A minibinder against a Caballeronia RelE/ParE family toxin

The starting design was a 94-residue minibinder set against a RelE/ParE family toxin from a type II toxin-antitoxin system of Caballeronia. All structures and binding outcomes here were predicted by computation, and none was measured.

Target sequence: MIVDWRPRAVRRLDKIHSHLSKESFLAADAVFDTIVAAAATLPNHPYAYREGRVPNTREMVVLPNYIVVYRVKRDRILIVNVLHARQRYP

Starting design: MSKEEKRLLMLELLEYILEQVKEIAGSKIKYTDSNGEYEYIIFGQEDVDEIEEWIEKLKEGKIDEVEKDIDLDEISEMKEEVEAVMKDEEKKKQ

Predicted complex (target, then binder):
Amino acid sequence: MIVDWRPRAVRRLDKIHSHLSKESFLAADAVFDTIVAAAATLPNHPYAYREGRVPNTREMVVLPNYIVVYRVKRDRILIVNVLHARQRYP
Amino acid sequence: MSKEEKRLLMLELLEYILEQVKEIAGSKIKYTDSNGEYEYIIFGQEDVDEIEEWIEKLKEGKIDEVEKDIDLDEISEMKEEVEAVMKDEEKKKQ
């Protein structure tokens, strides 16, 4: 089972990287690499994460403030989006 | 389907999707973990901007440029995604 990235998801990840790079290129690279590595583990446990708001998707929380939205296909994991979450509490 | 038929169908679907996304843009979803409470947005202004750009290119006949970013199958999936979010937003208002 392979991991495939929807173009929209790649664009969102690139925007996250670009935004973080304004403060720290090192931090941006670390976040980028962590998200990509986390997505690469999904074929090993495709149903371990919560069902998404969108039907037929699941949501994996990474670095508590990033969400990888994916769909489990017969022959692949499709990464459909990467979202930034803002912490409200504490 | 011919390229022209595909272009017109993509345009019809994207114009429909754009109208819906503009209504739900900025709707927030919350989750909680051991670190605290978080919120995120599924459809925002960024999506509005992308869809408007695709529509403009399709009106100009530039289907090959649009298909580098999104094809008809992905547009159909986005339509279903937007409709699902619309249903949930309507339930919250009741």

The binder's second strand paired with the backbone of target Arg86, Arg88 and Tyr89, while binder Tyr31 and Tyr40 lay against target Ile67 and Ala85. Acidic side chains on the binder's second and third helices faced a basic target helix bearing Arg8, Arg11, Arg12 and Lys15. Those on its fourth helix reached target Arg6, Arg53 and Arg71. Each new design was compared with its parent, the best design up to that point.

Glu37Asn/Tyr38Glu/Tyr40Glu altered the second strand. Glu37 had paired with target Arg88 and Tyr89, Tyr38 had rested near target Pro64 and Gln87, and Tyr40 had hydrogen-bonded to target Glu59 while covering Ile67, Leu83 and Ala85. The variant was predicted to lose affinity. The binder sat differently, with no stable contact from any swapped residue, perhaps because carboxylates replaced aromatic packing poorly.

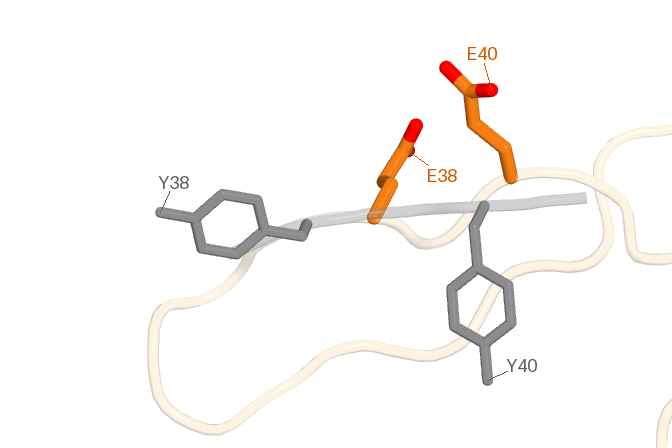
Tyr38Glu and Tyr40Glu with the old binder laid onto the new pose, old side chains gray and new ones orange; target residues, blue elsewhere, are too distant to be drawn. Dashes in these pictures mark polar contacts in a single prediction; only those that persist from model to model count as bonds in the text.

Tyr38Glu alone replaced the ring that touched target Pro64, Asn65 and Ala85 through Gln87. The change hurt predicted binding. Glu38 formed a salt bridge with target Arg50, but binder Tyr31 lost its hold on target Val61, Pro64 and Ile67. The new charge pair apparently did not repay the lost packing.

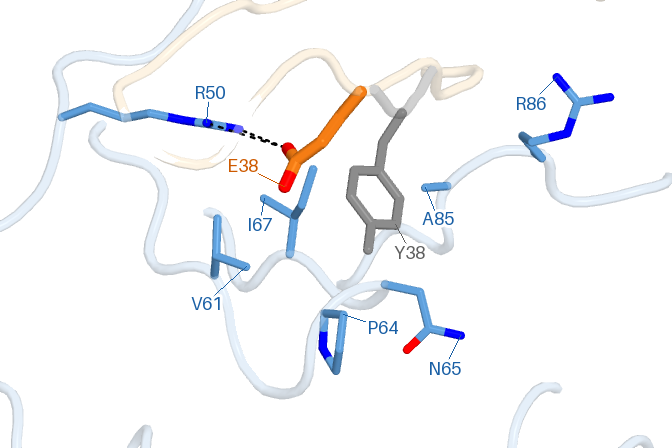
Tyr38Glu with target Arg50, Val61, Pro64, Asn65, Ile67, Ala85 and Arg86.

Ser34Lys/Glu74Asp/Glu83Lys changed a loop and the fourth helix. Of the old residues, only Glu74 had steadily engaged the target, at Arg6. Predicted binding was much stronger, and this design became the parent. Asp74 kept the salt bridge and also lay against target Arg8, while the backbones of binder Lys30 and Ile42 gained hydrogen bonds to target Arg53 and Arg12, respectively. Neither new lysine made lasting contact. The shorter acid may have improved the seating, though no swap was isolated.

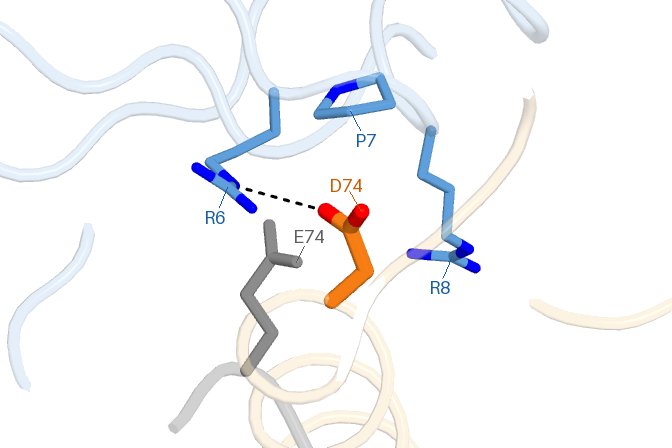
Glu74Asp with target Arg6, Pro7 and Arg8.

Glu37Asp/Asp71Pro shortened the strand residue paired with target Arg88 and Tyr89 and removed a loop acid bridged to target Arg6. The pair appeared highly detrimental to modelled binding. Asp37 paired only with Arg88, and Pro71 merely grazed target Pro7. Either loss could have contributed.

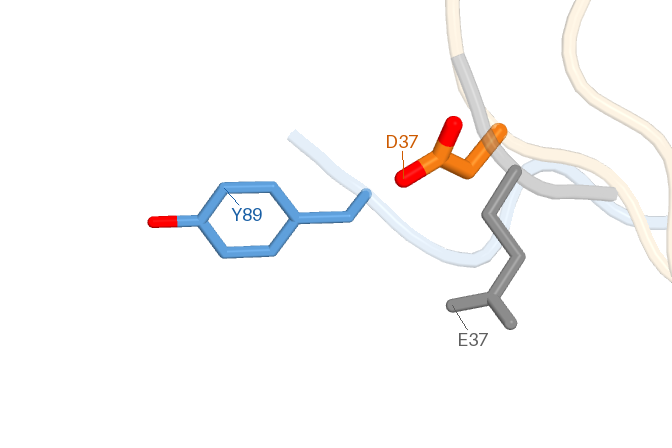
Glu37Asp with target Tyr89.

Lys30Gln/Glu81Ile changed a first-strand residue whose backbone bonded to target Arg53, and a fourth-helix acid touching target Arg8, Val54 and Asn81. The predicted complex was much looser than the parent's. Gln30 only brushed target Arg88. Ile81 retained the Val54 packing but could supply neither the salt bridge nor the side-chain hydrogen bond, a plausible part of the cost.

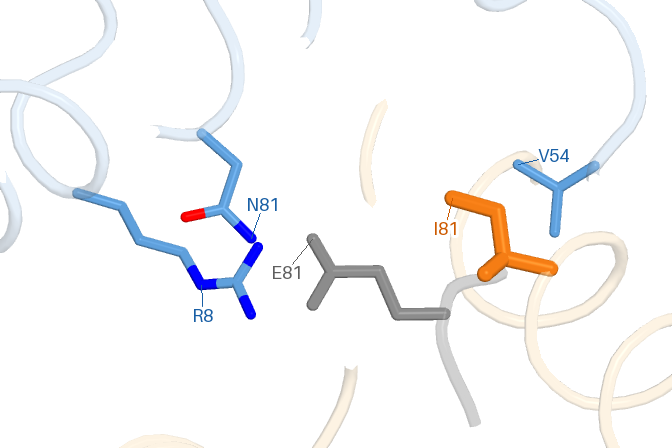
Glu81Ile with target Arg8, Val54 and Asn81.

Glu50Lys reversed a second-helix charge that had paired with target Arg11 and Lys15. The variant was expected to bind far less strongly. Lys50 scarcely reached Arg11, and binder Asp69 let go of target Arg8 and Arg11. Repulsion from the basic helix was the likely cause.

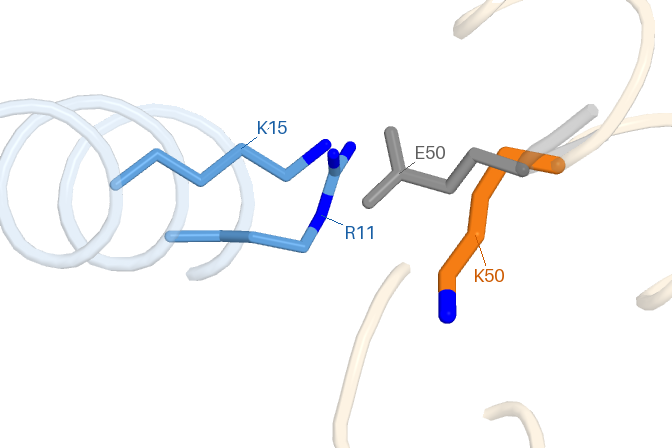
Glu50Lys with target Arg11 and Lys15.

Glu39Ile/Asp74Gln/Ala84Leu spanned the second strand and fourth helix. Glu39 had engaged target Arg86 and Arg88, Asp74 target Arg6 and Arg8, and Ala84 target Arg53 and Val54. The variant lost a great deal of predicted affinity. It could not be placed reliably, so blaming lost charges or added bulk remained conjecture.

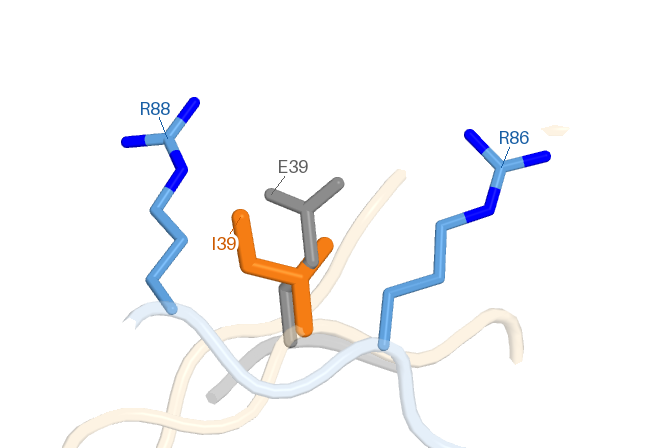
Glu39Ile with target Arg86 and Arg88.

Ile41Thr/Asp69Gln/Asp88Leu replaced a loop residue skimming target Leu83, a third-helix acid holding target Arg8 and Arg11, and a fourth-helix acid bridged to target Arg53. The change badly hurt computed binding. Thr41 still skimmed Leu83, Gln69 hydrogen-bonded to Arg11, and Leu88 leaned on Arg53. These neutral contacts were probably poor substitutes for salt bridges.

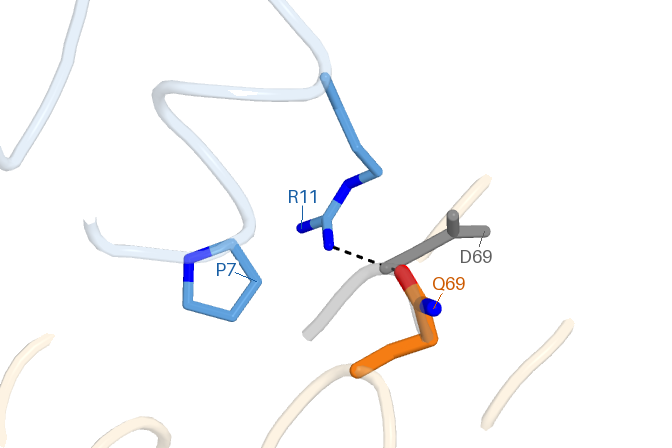
Asp69Gln with target Pro7 and Arg11.

Asp71Leu/Glu80Asp/Asp88Pro removed acids paired with target Arg6 and Arg53 and shortened one lightly touching target Val54 and Arg71. Predicted binding was much weaker. Asp80 gained a salt bridge to Arg71, but Leu71 simply rested on target Pro7, and Pro88 had no stable partner. The lost charges may have dominated, and proline may also have strained the fourth helix.

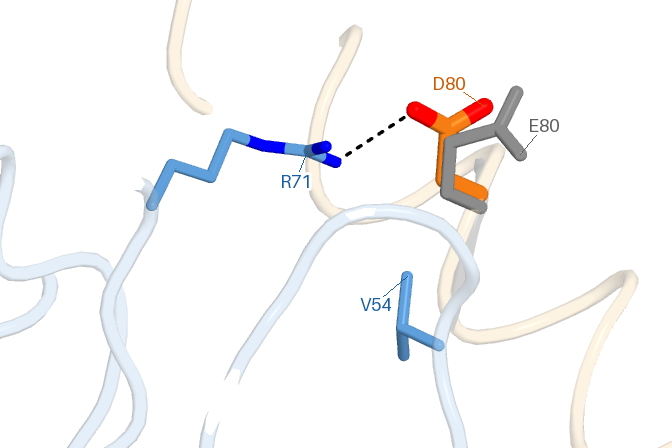
Glu80Asp with target Val54 and Arg71.

Glu50Asp shortened the second-helix acid facing target Arg11 and Lys15. It appeared beneficial to predicted binding and was carried forward. Both salt bridges persisted, and binder Trp54 settled against Arg11. That tryptophan contact had also arisen with Lys50, so a negative charge on a shorter, less flexible side chain seemed the better explanation.

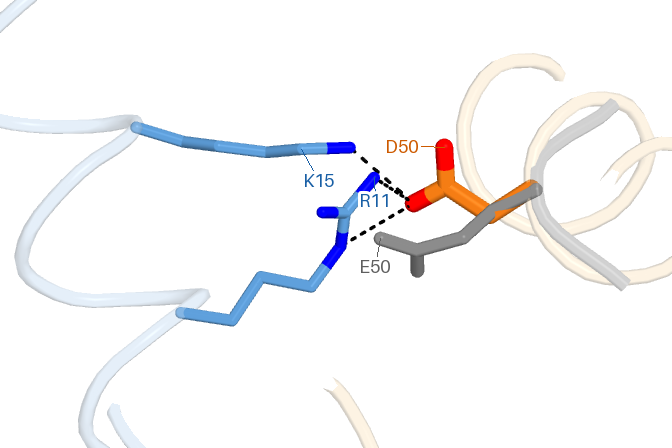
Glu50Asp with target Arg11 and Lys15.

Glu39Gln/Tyr40Glu neutralized the strand acid bridged to target Arg88 and replaced the tyrosine contacting target Glu59, Ile67, Leu83 and Ala85. The modelled complex was far looser than the parent's, and no dependable placement emerged. An acid at binder position 40 would plausibly suit neither the nonpolar patch nor the target's nearby glutamate.

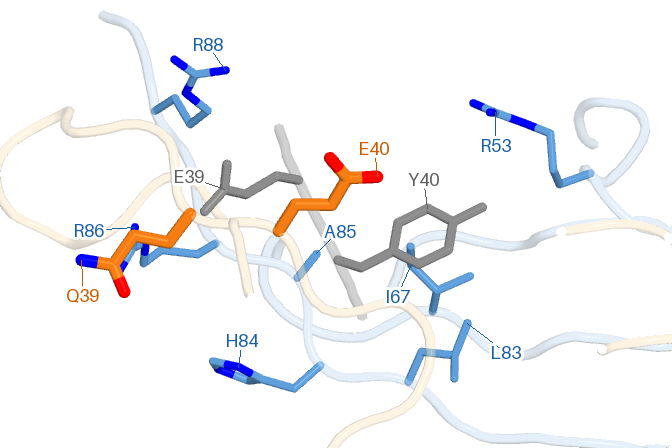
Tyr40Glu and Glu39Gln laid onto the earlier design's pose, with target Arg53, Ile67, Leu83, Ala85, Arg86 and Arg88.

Ile42Glu changed the loop residue whose backbone bonded to target Arg12. The variant was predicted to bind much less strongly. Glu42 kept that bond and added a salt bridge to target Arg53, but binder Lys30, Tyr40 and Asp71 lost their respective links to target Arg53, Glu59 and Arg6. The added acid seemed to disturb an existing network.

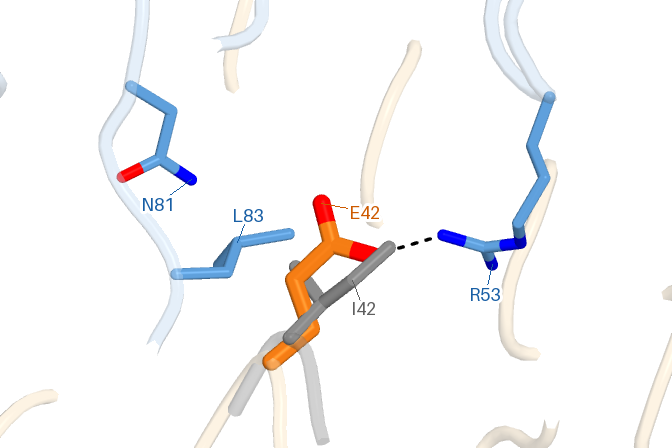
Ile42Glu with target Arg53, Asn81 and Leu83.

Glu37Asp/Glu39Tyr/Glu80Ile altered the strand acids lying along target Arg86, Arg88 and Tyr89, plus the helix acid near target Val54 and Arg71. The variant lost predicted affinity. Tyr39 kept its backbone pairing and lay on Arg86, and Ile80 met Val54. Losing the Arg88 salt bridge and the Tyr89 contacts probably outweighed this packing.

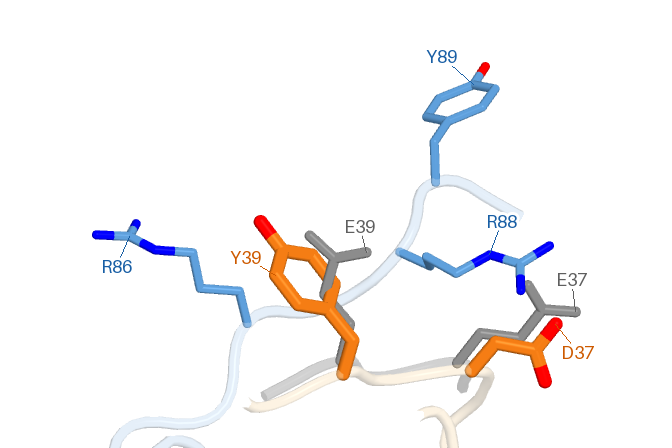
Glu39Tyr and Glu37Asp with target Arg86, Arg88 and Tyr89.

Asp50Glu/Asp74Glu restored the longer acids where Asp50 had bridged target Arg11 and Lys15 and Asp74 had engaged target Arg6 and Arg8. The change sharply hurt modelled binding. Glu50 traded Lys15 for target Arg12, Glu74 touched only Arg6, and the backbone bonds from binder Lys30 and Ile42 vanished. With charge unchanged, side-chain length appeared to govern the seating.

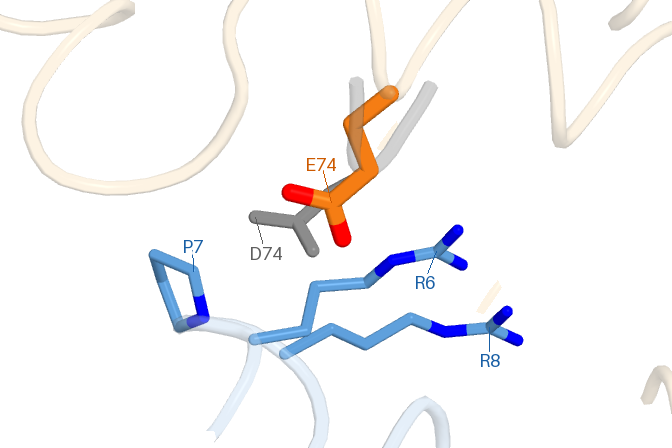
Asp74Glu with target Arg6, Pro7 and Arg8.

Glu81Ser trimmed the fourth-helix residue contacting target Arg8, Val54 and Asn81. Computed binding was much weaker. Ser81 kept only Val54, and binder Lys30 and Ile42 again lost their backbone bonds. Consistent with the earlier isoleucine design, this site seemed to need glutamate's charge and reach.

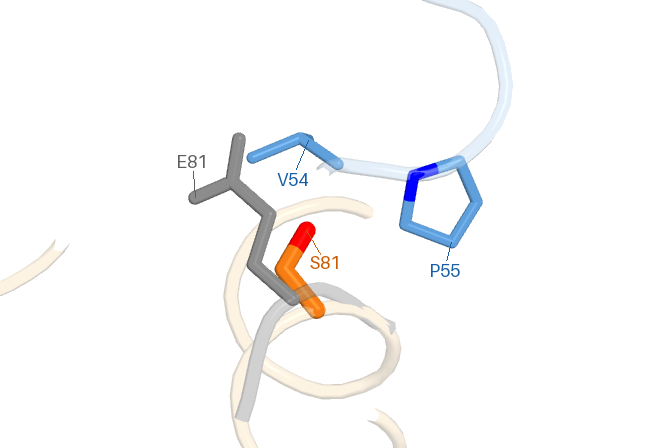
Glu81Ser with target Val54 and Pro55, the old binder laid onto the new pose.

Asp73Thr replaced a fourth-helix acid that bridged to target Arg6 in this parent. It appeared detrimental to predicted binding. Thr73 still touched Arg6, so the missing charge attraction was the likely cost.

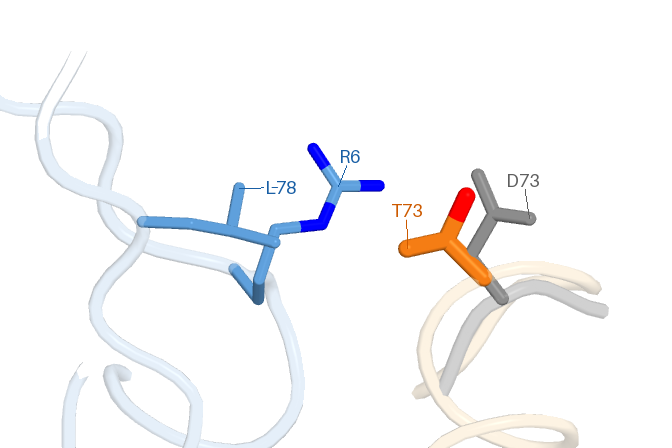
Asp73Thr with target Arg6 and Leu78.

Asp69Leu changed the third-helix residue with a backbone bond to target Arg8 and a salt bridge to target Arg11. The complex was expected to be much looser than the parent's. Leu69 made only glancing contact with target Pro7, Arg8 and Arg11, suggesting that a nonpolar group found little to hold there.

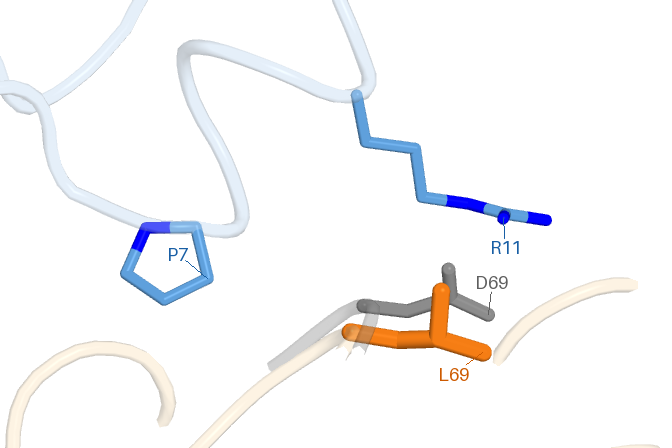
Asp69Leu with target Pro7 and Arg11.

Leu13Asn/Lys28Ile changed a first-helix residue and a loop residue, neither in regular contact with the target. The variant was predicted to bind more strongly and became the parent. The new residues made no stable contact either, so the contacts did not explain the gain.

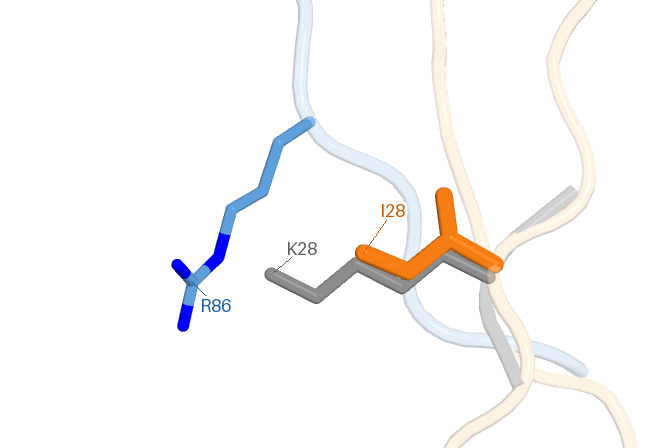
Lys28Ile with target Arg86.

Asp50Trp/Glu80Val replaced the acid paired with target Arg11 and Lys15 and the one grazing target Val54 and Arg71. The variant lost much of its predicted affinity. Trp50 lay on Arg11 and Val80 on Val54, but the salt bridges were gone, as was binder Asp69's backbone bond to target Arg8. Together with the lysine result, this suggested that binder position 50 needed an acid.

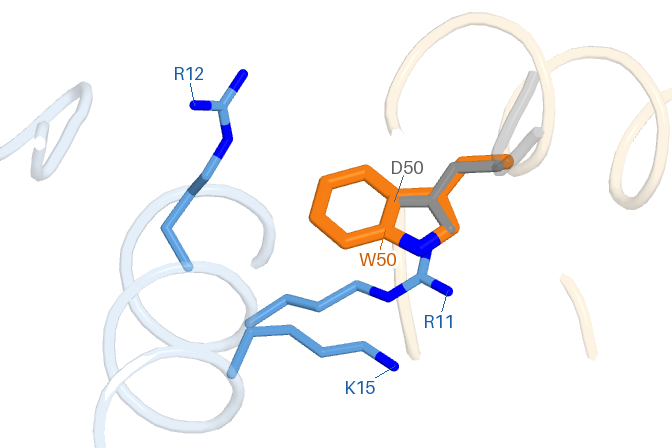
Asp50Trp with target Arg11, Arg12 and Lys15.

The best design overall carried Leu13Asn/Lys28Ile/Ser34Lys/Glu50Asp/Glu74Asp/Glu83Lys. Its interface was modelled with confidence, and its predicted binding was far stronger than the starting design's.

Final design: MSKEEKRLLMLENLEYILEQVKEIAGSIIKYTDKNGEYEYIIFGQEDVDDIEEWIEKLKEGKIDEVEKDIDLDDISEMKEEVKAVMKDEEKKKQ

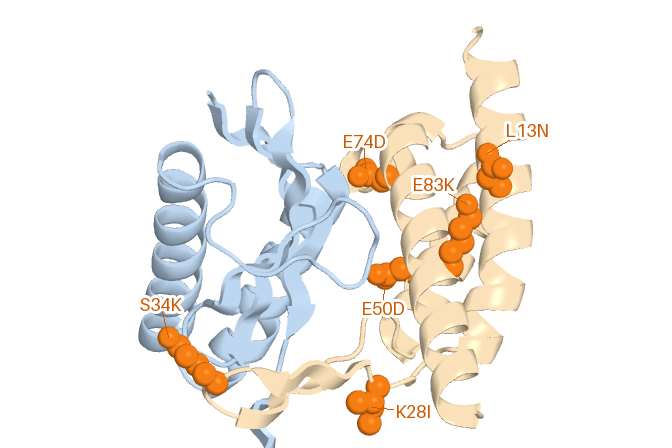
The whole final complex, target pale blue and binder pale orange, with side chains that differ from the start as orange spheres.

The predictions favored a binder that met this arginine-rich target with precisely placed acids: Asp50 and Asp69 at target Arg11, Asp74 at target Arg6, and the longer Glu81 at target Arg8 and Asn81. Binder Asp73 was also preferred to threonine. Along the binder's second strand, they favored Glu37 and Glu39 for pairing with the target and tyrosines at 38 and 40 for packing. Support for binder positions 37, 39, 40 and 74, and for the acids at 71 and 88, came only from combined swaps.

The predictions disfavored replacing the anchoring acids with neutral or basic residues, lengthening Asp50 and Asp74 together, and putting glutamate at binder positions 38, 40 or 42. Even against so basic a surface, a new salt bridge did not improve predicted binding when established packing and hydrogen bonds were lost with it.